Scientist: The target is a bacterial cysteine dioxygenase type I: MEPMDANTSHEHLSGNAVTWPAELDALRADPRHHRLLFENEIVRVLDTLIQPGDITELHTHCFAAALYVVSWSDFIRYDEKGNVILDSRSLSKTPEPNTALWTSAIDPHRLRNVGTAPLHIISTELKLYHETV

The starting nanobody is: QVQLQESGGGLVQAGGSLRLSCAGSGRNSRYMSRAWFRQAPGKEREFVSSISYSGRSTVYRDSVKGRFTIARDNAANAVYLQMNSLKPEDTAVYYCAAEIPEFDYYYWGQGTQVTVSS

Here is the predicted structure of the unmutated complex.
Amino acid sequence: MEPMDANTSHEHLSGNAVTWPAELDALRADPRHHRLLFENEIVRVLDTLIQPGDITELHTHCFAAALYVVSWSDFIRYDEKGNVILDSRSLSKTPEPNTALWTSAIDPHRLRNVGTAPLHIISTELKLYHETV
Amino acid sequence: QVQLQESGGGLVQAGGSLRLSCAGSGRNSRYMSRAWFRQAPGKEREFVSSISYSGRSTVYRDSVKGRFTIARDNAANAVYLQMNSLKPEDTAVYYCAAEIPEFDYYYWGQGTQVTVSS
Repeated sequence: MEPMDANTSHEHLSGNAVTWPAELDALRADPRHHRLLFENEIVRVLDTLIQPGDITELHTHCFAAALYVVSWSDFIRYDEKGNVILDSRSLSKTPEPNTALWTSAIDPHRLRNVGTAPLHIISTELKLYHETV
Repeated sequence: QVQLQESGGGLVQAGGSLRLSCAGSGRNSRYMSRAWFRQAPGKEREFVSSISYSGRSTVYRDSVKGRFTIARDNAANAVYLQMNSLKPEDTAVYYCAAEIPEFDYYYWGQGTQVTVSS
């Protein structure tokens, strides 16, 4: 544990995050596949559901998040130029339903469900404040 | 499969500089967020810095911000950590890691030793 101020012994991170245009946020850019479940000043909880064969609009997730996997399906992720940047079918591990994962913020992308099951994930996004010491 | 190889470690006096490199190879490694972690003897591995695959978003551990700079060259499939104003407490094995979003840091290099003498 790194040293902290008198209030807590917390590990703090800081960085130069790029602020993407607000219209690219998942809720605004791709409301067909992203639904807001809860929000306060600390977290934003999204319900992401992408049916087999569907592809999202170009969008970003500007916060890191804890993910709960309701249902997993294989996907292809494309960057803003249309390049394939990940094909999940090539990975040796597949998340199981009812497990949790972590993700960093994701730059603008499209996601296509190429599997036979819904891709269904609940994400708790962290609306972080960085404490600089 | 993705493979990561660190280089550029060594022995340096306090106040000095080193530049670490992380060469990536394998399918789609150029499209992964990259990070540097470090581990000192007897301590837990700790996050140092990360950079998104586009290069536009970076994160630093507070204790290195202003002294360390992460950068990437996607044409070379490489990530760099410029370490300035090095301190003895920066002594550690430094690891390069690549993240697959929704899969955490999935691929790891073998590490390169950095030793900062007082």

All structures and binding effects here are computed predictions, not measurements.

Numbering sequentially along each chain, the first round changes the binder's CDR2: S to T at position 57 and T to N at 58. Does it bind more or less avidly?

Colleague: The start has no reliable pose, so the old contacts are unknown. Apparently neither; predicted binding looks unchanged. The pose stays uncertain, and the start remains the parent.

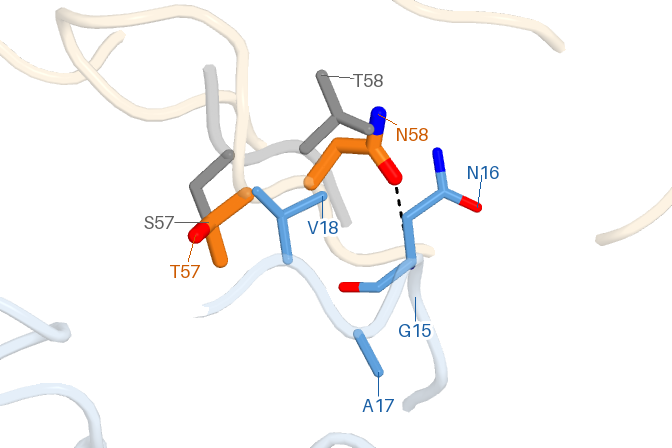
S to T at 57 and T to N at 58 near target G15 to V18, with old side chains gray, new ones orange and target residues blue. These views use one predicted model apiece and draw its polar contacts as dashes; the text follows the consensus of the predictions, so the two can differ.

Scientist: Tag I to L at position 100, in CDR3 and also without known contacts: better, worse or tie?

Colleague: Worse, as predicted. The mutation only moves a side-chain branch, but without a dependable pose I can't explain it.

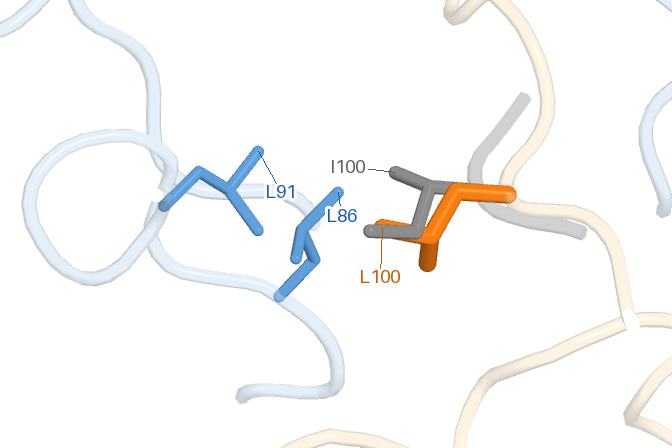
I to L at 100, with target L86 and L91.

Scientist: Does P to Y at position 101, whose contacts are equally uncertain, do anything to binding?

Colleague: Yes, it's predicted to weaken it. The pose is still unresolved; perhaps proline's rigidity helps shape CDR3.

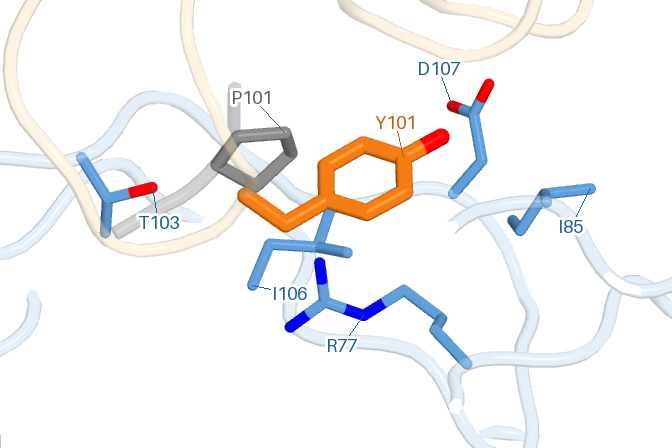
P to Y at 101, with target R77, T103 and I106.

Scientist: How does S to I at position 57 stack up against the still unplaced parent?

Colleague: Ahead of it in predicted binding, so it becomes the parent. A credible pose appears, with I57 against target A105. Isoleucine probably offers nonpolar surface that serine and threonine can't match.

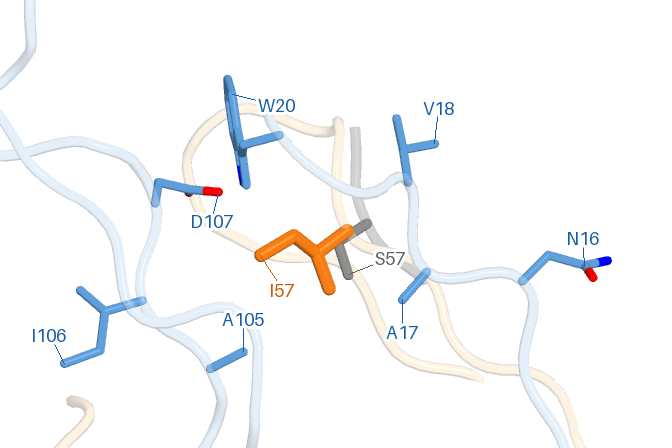
S to I at 57, with target W20, A105 and D107.

Scientist: Binder F103 rests on target W72, F75, L91 and P95. After F to G at position 103, is binding more or less avid?

Colleague: Less avid, the prediction suggests, and the pose becomes unreliable again. Glycine presumably leaves that hydrophobic patch uncovered.

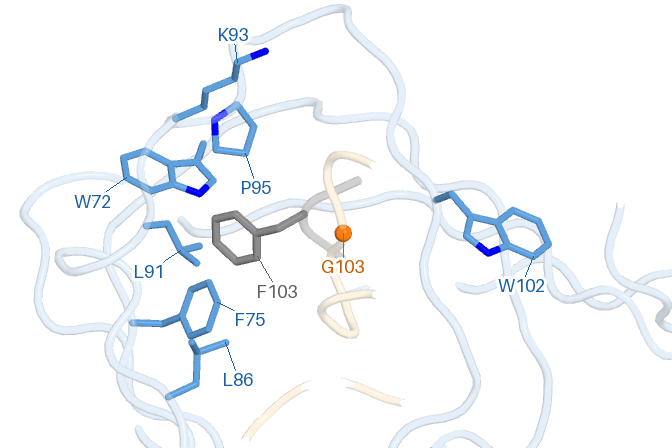
F to G at 103, with target W72, F75, L91 and P95.

Scientist: Binder D104 lies against target L101. Is D to N at position 104 better, worse or a tie?

Colleague: A predicted tie, so the parent stays. Asparagine keeps that contact, suggesting the charge matters little.

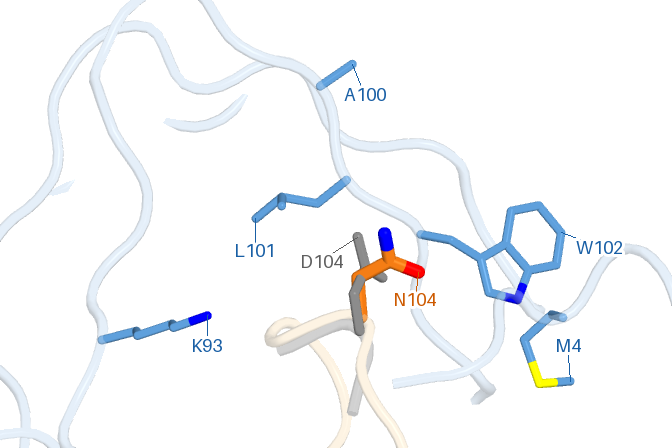
D to N at 104, with target L101 and W102.

Scientist: Back to the phenylalanine on the hydrophobic patch. Does F to V at position 103 affect binding?

Colleague: Yes, it greatly strengthens predicted binding, and this is the new parent. Valine keeps target W72, F75 and L91 while the pose shifts. Binder S33 gains a hydrogen bond to target S104, the P101 backbone gains one to target R77, and Y105 meets target L91. Binder R56 loses a salt bridge to target E80, and I100 leaves target L91. A smaller hydrophobic group may let the surrounding residues seat better.

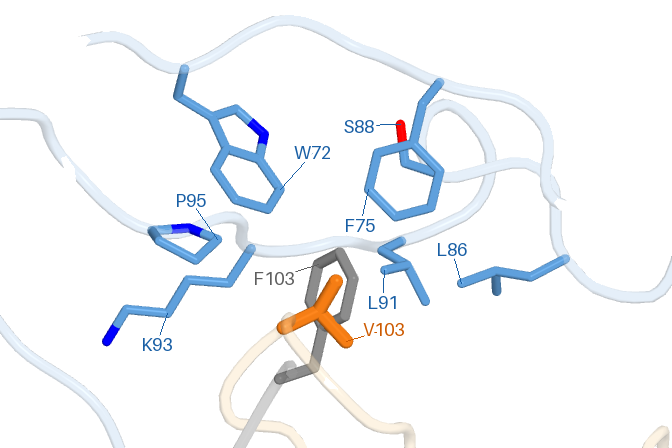
F to V at 103, with target W72, F75 and L91.

Scientist: Binder R56 touches target W20 and hydrogen-bonds to the T19 backbone. Binder Y105 lies on target L91 and K93, hydrogen-bonding to S92 and K93. How does R to K at position 56 with Y to W at 105 compare?

Colleague: Far behind the parent in predicted binding. K56 only grazes target V18, W105 has no stable contact, and the shifted CDR2 loses contacts with target D107 and W20. Tryptophan is bulkier and lacks tyrosine's hydroxyl, but this round can't separate the mutations.

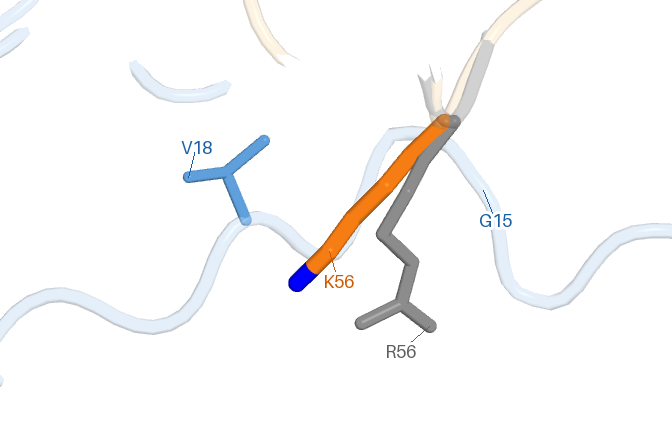
R to K at 56, with target G15 and V18 and the old binder laid onto the new pose.

Scientist: Binder Y31 touches target I85, and the Y53 backbone hydrogen-bonds to target D107. After Y to H at both positions 31 and 53, is binding more or less avid?

Colleague: Much less avid, by prediction. H31 keeps its contact, but H53 merely brushes target D79, I85 and D107. Binder I100 regains target L91, yet hydrogen bonds to target S104 and the S92 backbone go. Smaller, more polar rings may cover this surface poorly, though either mutation could be responsible.

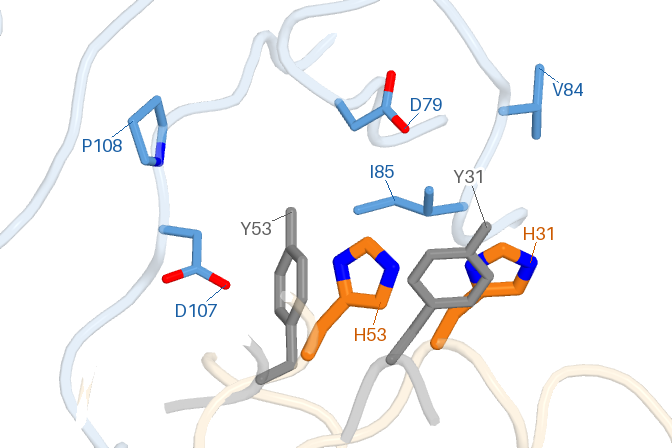
Y to H at 31 and 53, with target D79, I85 and D107.

Scientist: Binder S33 hydrogen-bonds to target S104, and binder D104 touches target L101. Which tag fits S to T at position 33 with D to G at 104?

Colleague: Better, in the prediction, and both carry forward. T33 keeps the hydrogen bond and adds packing against target S104, while G104 hardly reaches target L101 and W102. The added methyl or a more flexible CDR3 could help; neither is isolated.

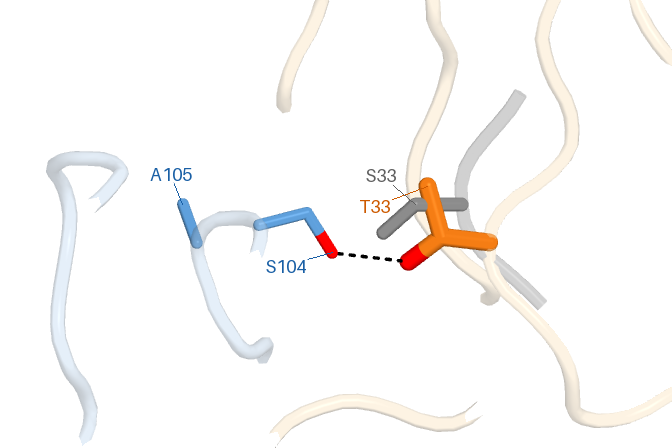
S to T at 33, with target S104 and A105.

Scientist: Binder N28, in CDR1, has no lasting contact. Does N to Y at position 28 do anything?

Colleague: Yes, it strengthens predicted binding, giving a new parent. Y28 lies on target I85 and L86, and binder V103 picks up target P95. The ring likely reaches nonpolar surface that asparagine left unused.

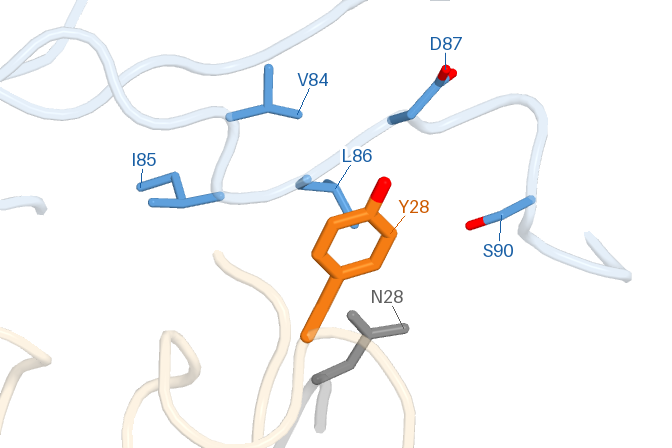
N to Y at 28, with target I85 and L86.

Scientist: Binder R56 still holds target T19 and W20. Binder P101 touches target I106, its backbone bonded to target R77. Where does R to I at position 56 with P to W at 101 stand?

Colleague: Far behind the parent, as modelled. I56 touches target T19 and W20 without the hydrogen bond, while W101 keeps proline's contacts and adds packing on target H61, R77 and T103. The pose shifts and makes other contacts, but binder T33 loses target S104 and Y53 loses its bond to target D79. Since tyrosine at 101 also hurt, I suspect the bulky ring, without proof.

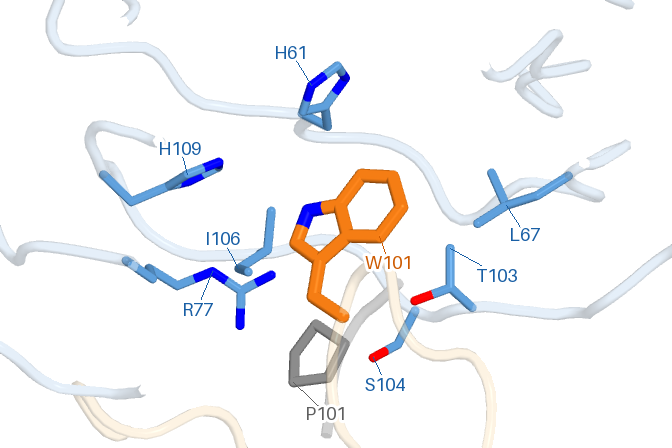
P to W at 101, with target H61, R77, T103 and I106.

Scientist: Take that same arginine and binder I57, which covers target A105 and D107. After R to S at position 56 and I to S at 57, is binding more or less avid?

Colleague: Apparently neither; predicted binding holds, and the parent stays. Both serines touch target W20 in a shifted pose, while binder S54 leaves it. Isoleucine's earlier benefit may depend on context.

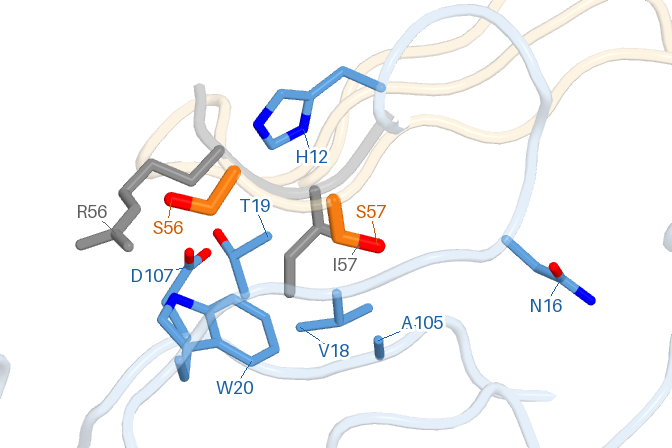
R to S at 56 and I to S at 57, with target T19, W20 and A105.

Scientist: Binder V103 touches target W72, F75, L91 and P95. Better, worse or tie for V to M at position 103?

Colleague: A computed tie, so valine stays. Methionine adds target T94, and the shifted binder framework meets target N7, L13 and N16. But binder Y105 loses target L91 and a bond to S92, so gains and losses may cancel.

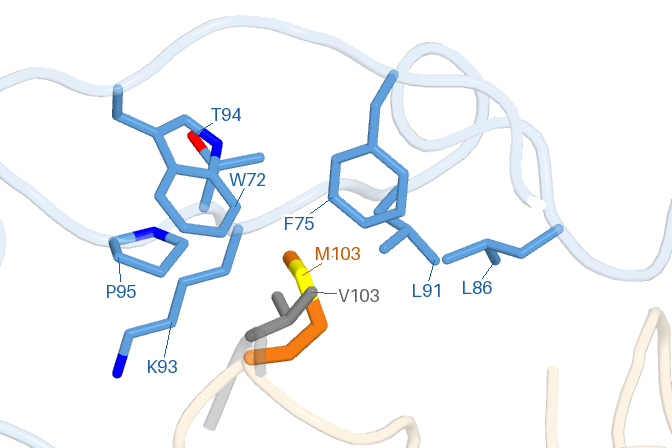
V to M at 103, with target W72, F75, T94 and P95.

Scientist: Binder E102 forms a salt bridge with target R77, touches L67 and I106, and bonds through its backbone to T103. Does E to W at position 102 change binding?

Colleague: Not really; it's predicted neutral and isn't kept. Tryptophan retains the backbone bond and contacts target T48, L67, T103, L111, L119 and I121. That burial plausibly offsets losing the salt bridge and some packing by binder I100 and V103.

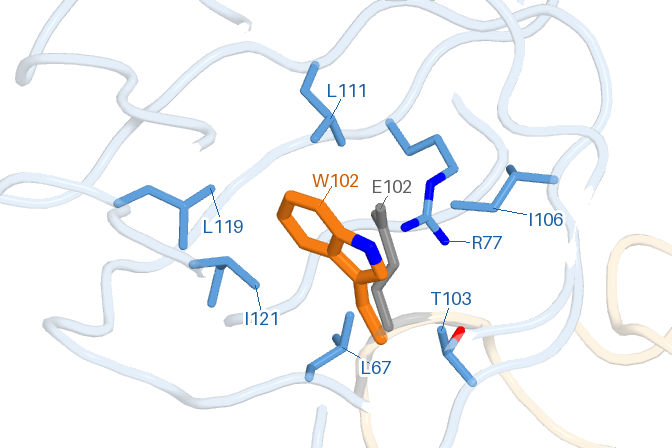
E to W at 102, with target L67, R77, L111 and I121.

Scientist: How does R to K at position 56 alone, replacing the arginine on target T19 and W20, stack up?

Colleague: Roughly level in predicted binding, so arginine stays. Lysine keeps target W20 and bonds through its backbone to target N16, while the binder framework gains target H12, L13 and S14. This points to Y to W at 105 as the earlier problem, although the parent has since changed.

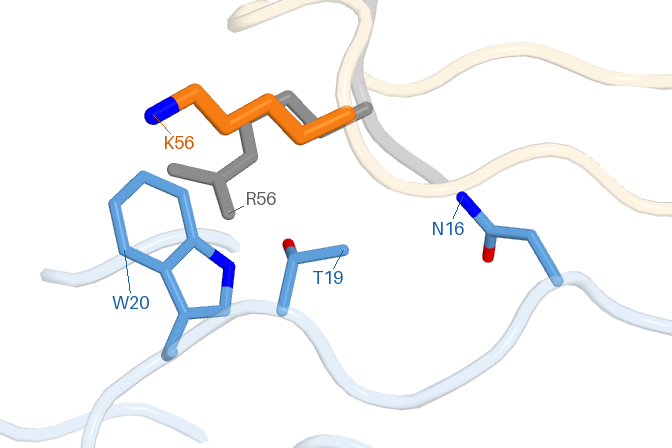
R to K at 56, with target N16, T19 and W20.

Scientist: With valine still on the hydrophobic patch, does V to L at position 103 make binding more or less avid?

Colleague: Neither, the prediction suggests. Leucine trades target W72 for T94. As the pose shifts, binder Y28 and K65 gain hydrogen bonds to target D87 and T132, while Y105 and E99 lose contacts. The patch seems to accept several aliphatic shapes.

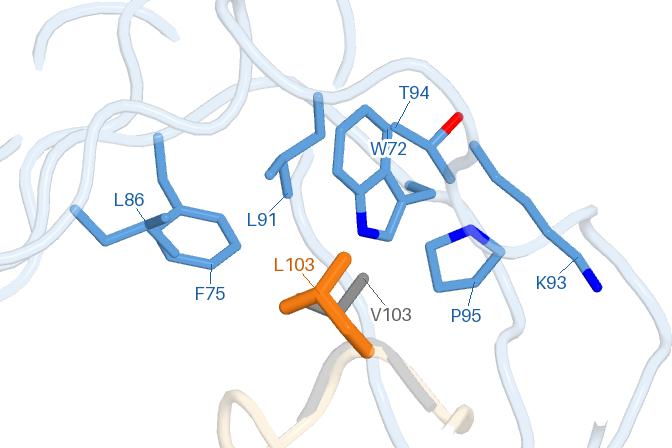
V to L at 103, with target F75, L91, T94 and P95.

Scientist: Which design is best overall?

Colleague: The parent from round eleven, with a confident modelled interface and far better predicted binding than the start. It carries N to Y at 28, S to T at 33, S to I at 57, F to V at 103 and D to G at 104.

Its sequence is: QVQLQESGGGLVQAGGSLRLSCAGSGRYSRYMTRAWFRQAPGKEREFVSSISYSGRITVYRDSVKGRFTIARDNAANAVYLQMNSLKPEDTAVYYCAAEIPEVGYYYWGQGTQVTVSS

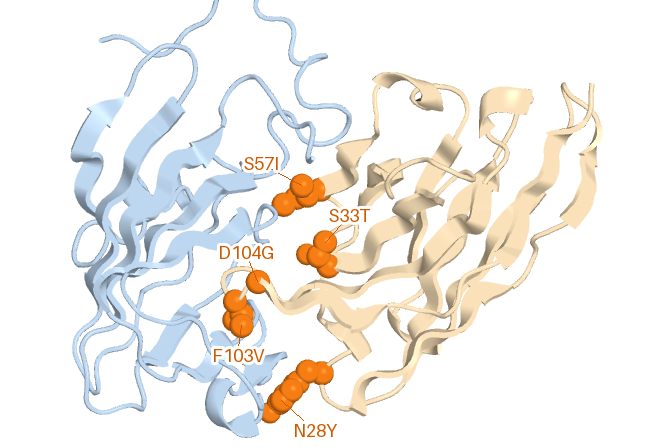
The final complex, target pale blue and binder pale orange, with side chains that differ from the start as orange spheres.

Scientist: What does this target want from a binder?

Colleague: The predictions favor an aliphatic side chain at binder 103 against target W72, F75, L91 and P95: valine, methionine or leucine, rather than glycine or phenylalanine. They favor tyrosines at 28, 31 and 53 around target I85, and at 105 beside target L91 to K93. Binder T33 and E99 supply hydrogen bonds to target S104, as binder residues 52 to 54 do to target D107.

Keep isoleucine at binder 100 and proline at 101. Position 102 accepts either a salt bridge or aromatic packing, 56 and 104 allow some variation, and isoleucine at 57 helps at least early on. Avoid large rings at 101, and be wary of tryptophan at 105 or paired histidines at 31 and 53, though those warnings rest largely on combined mutations.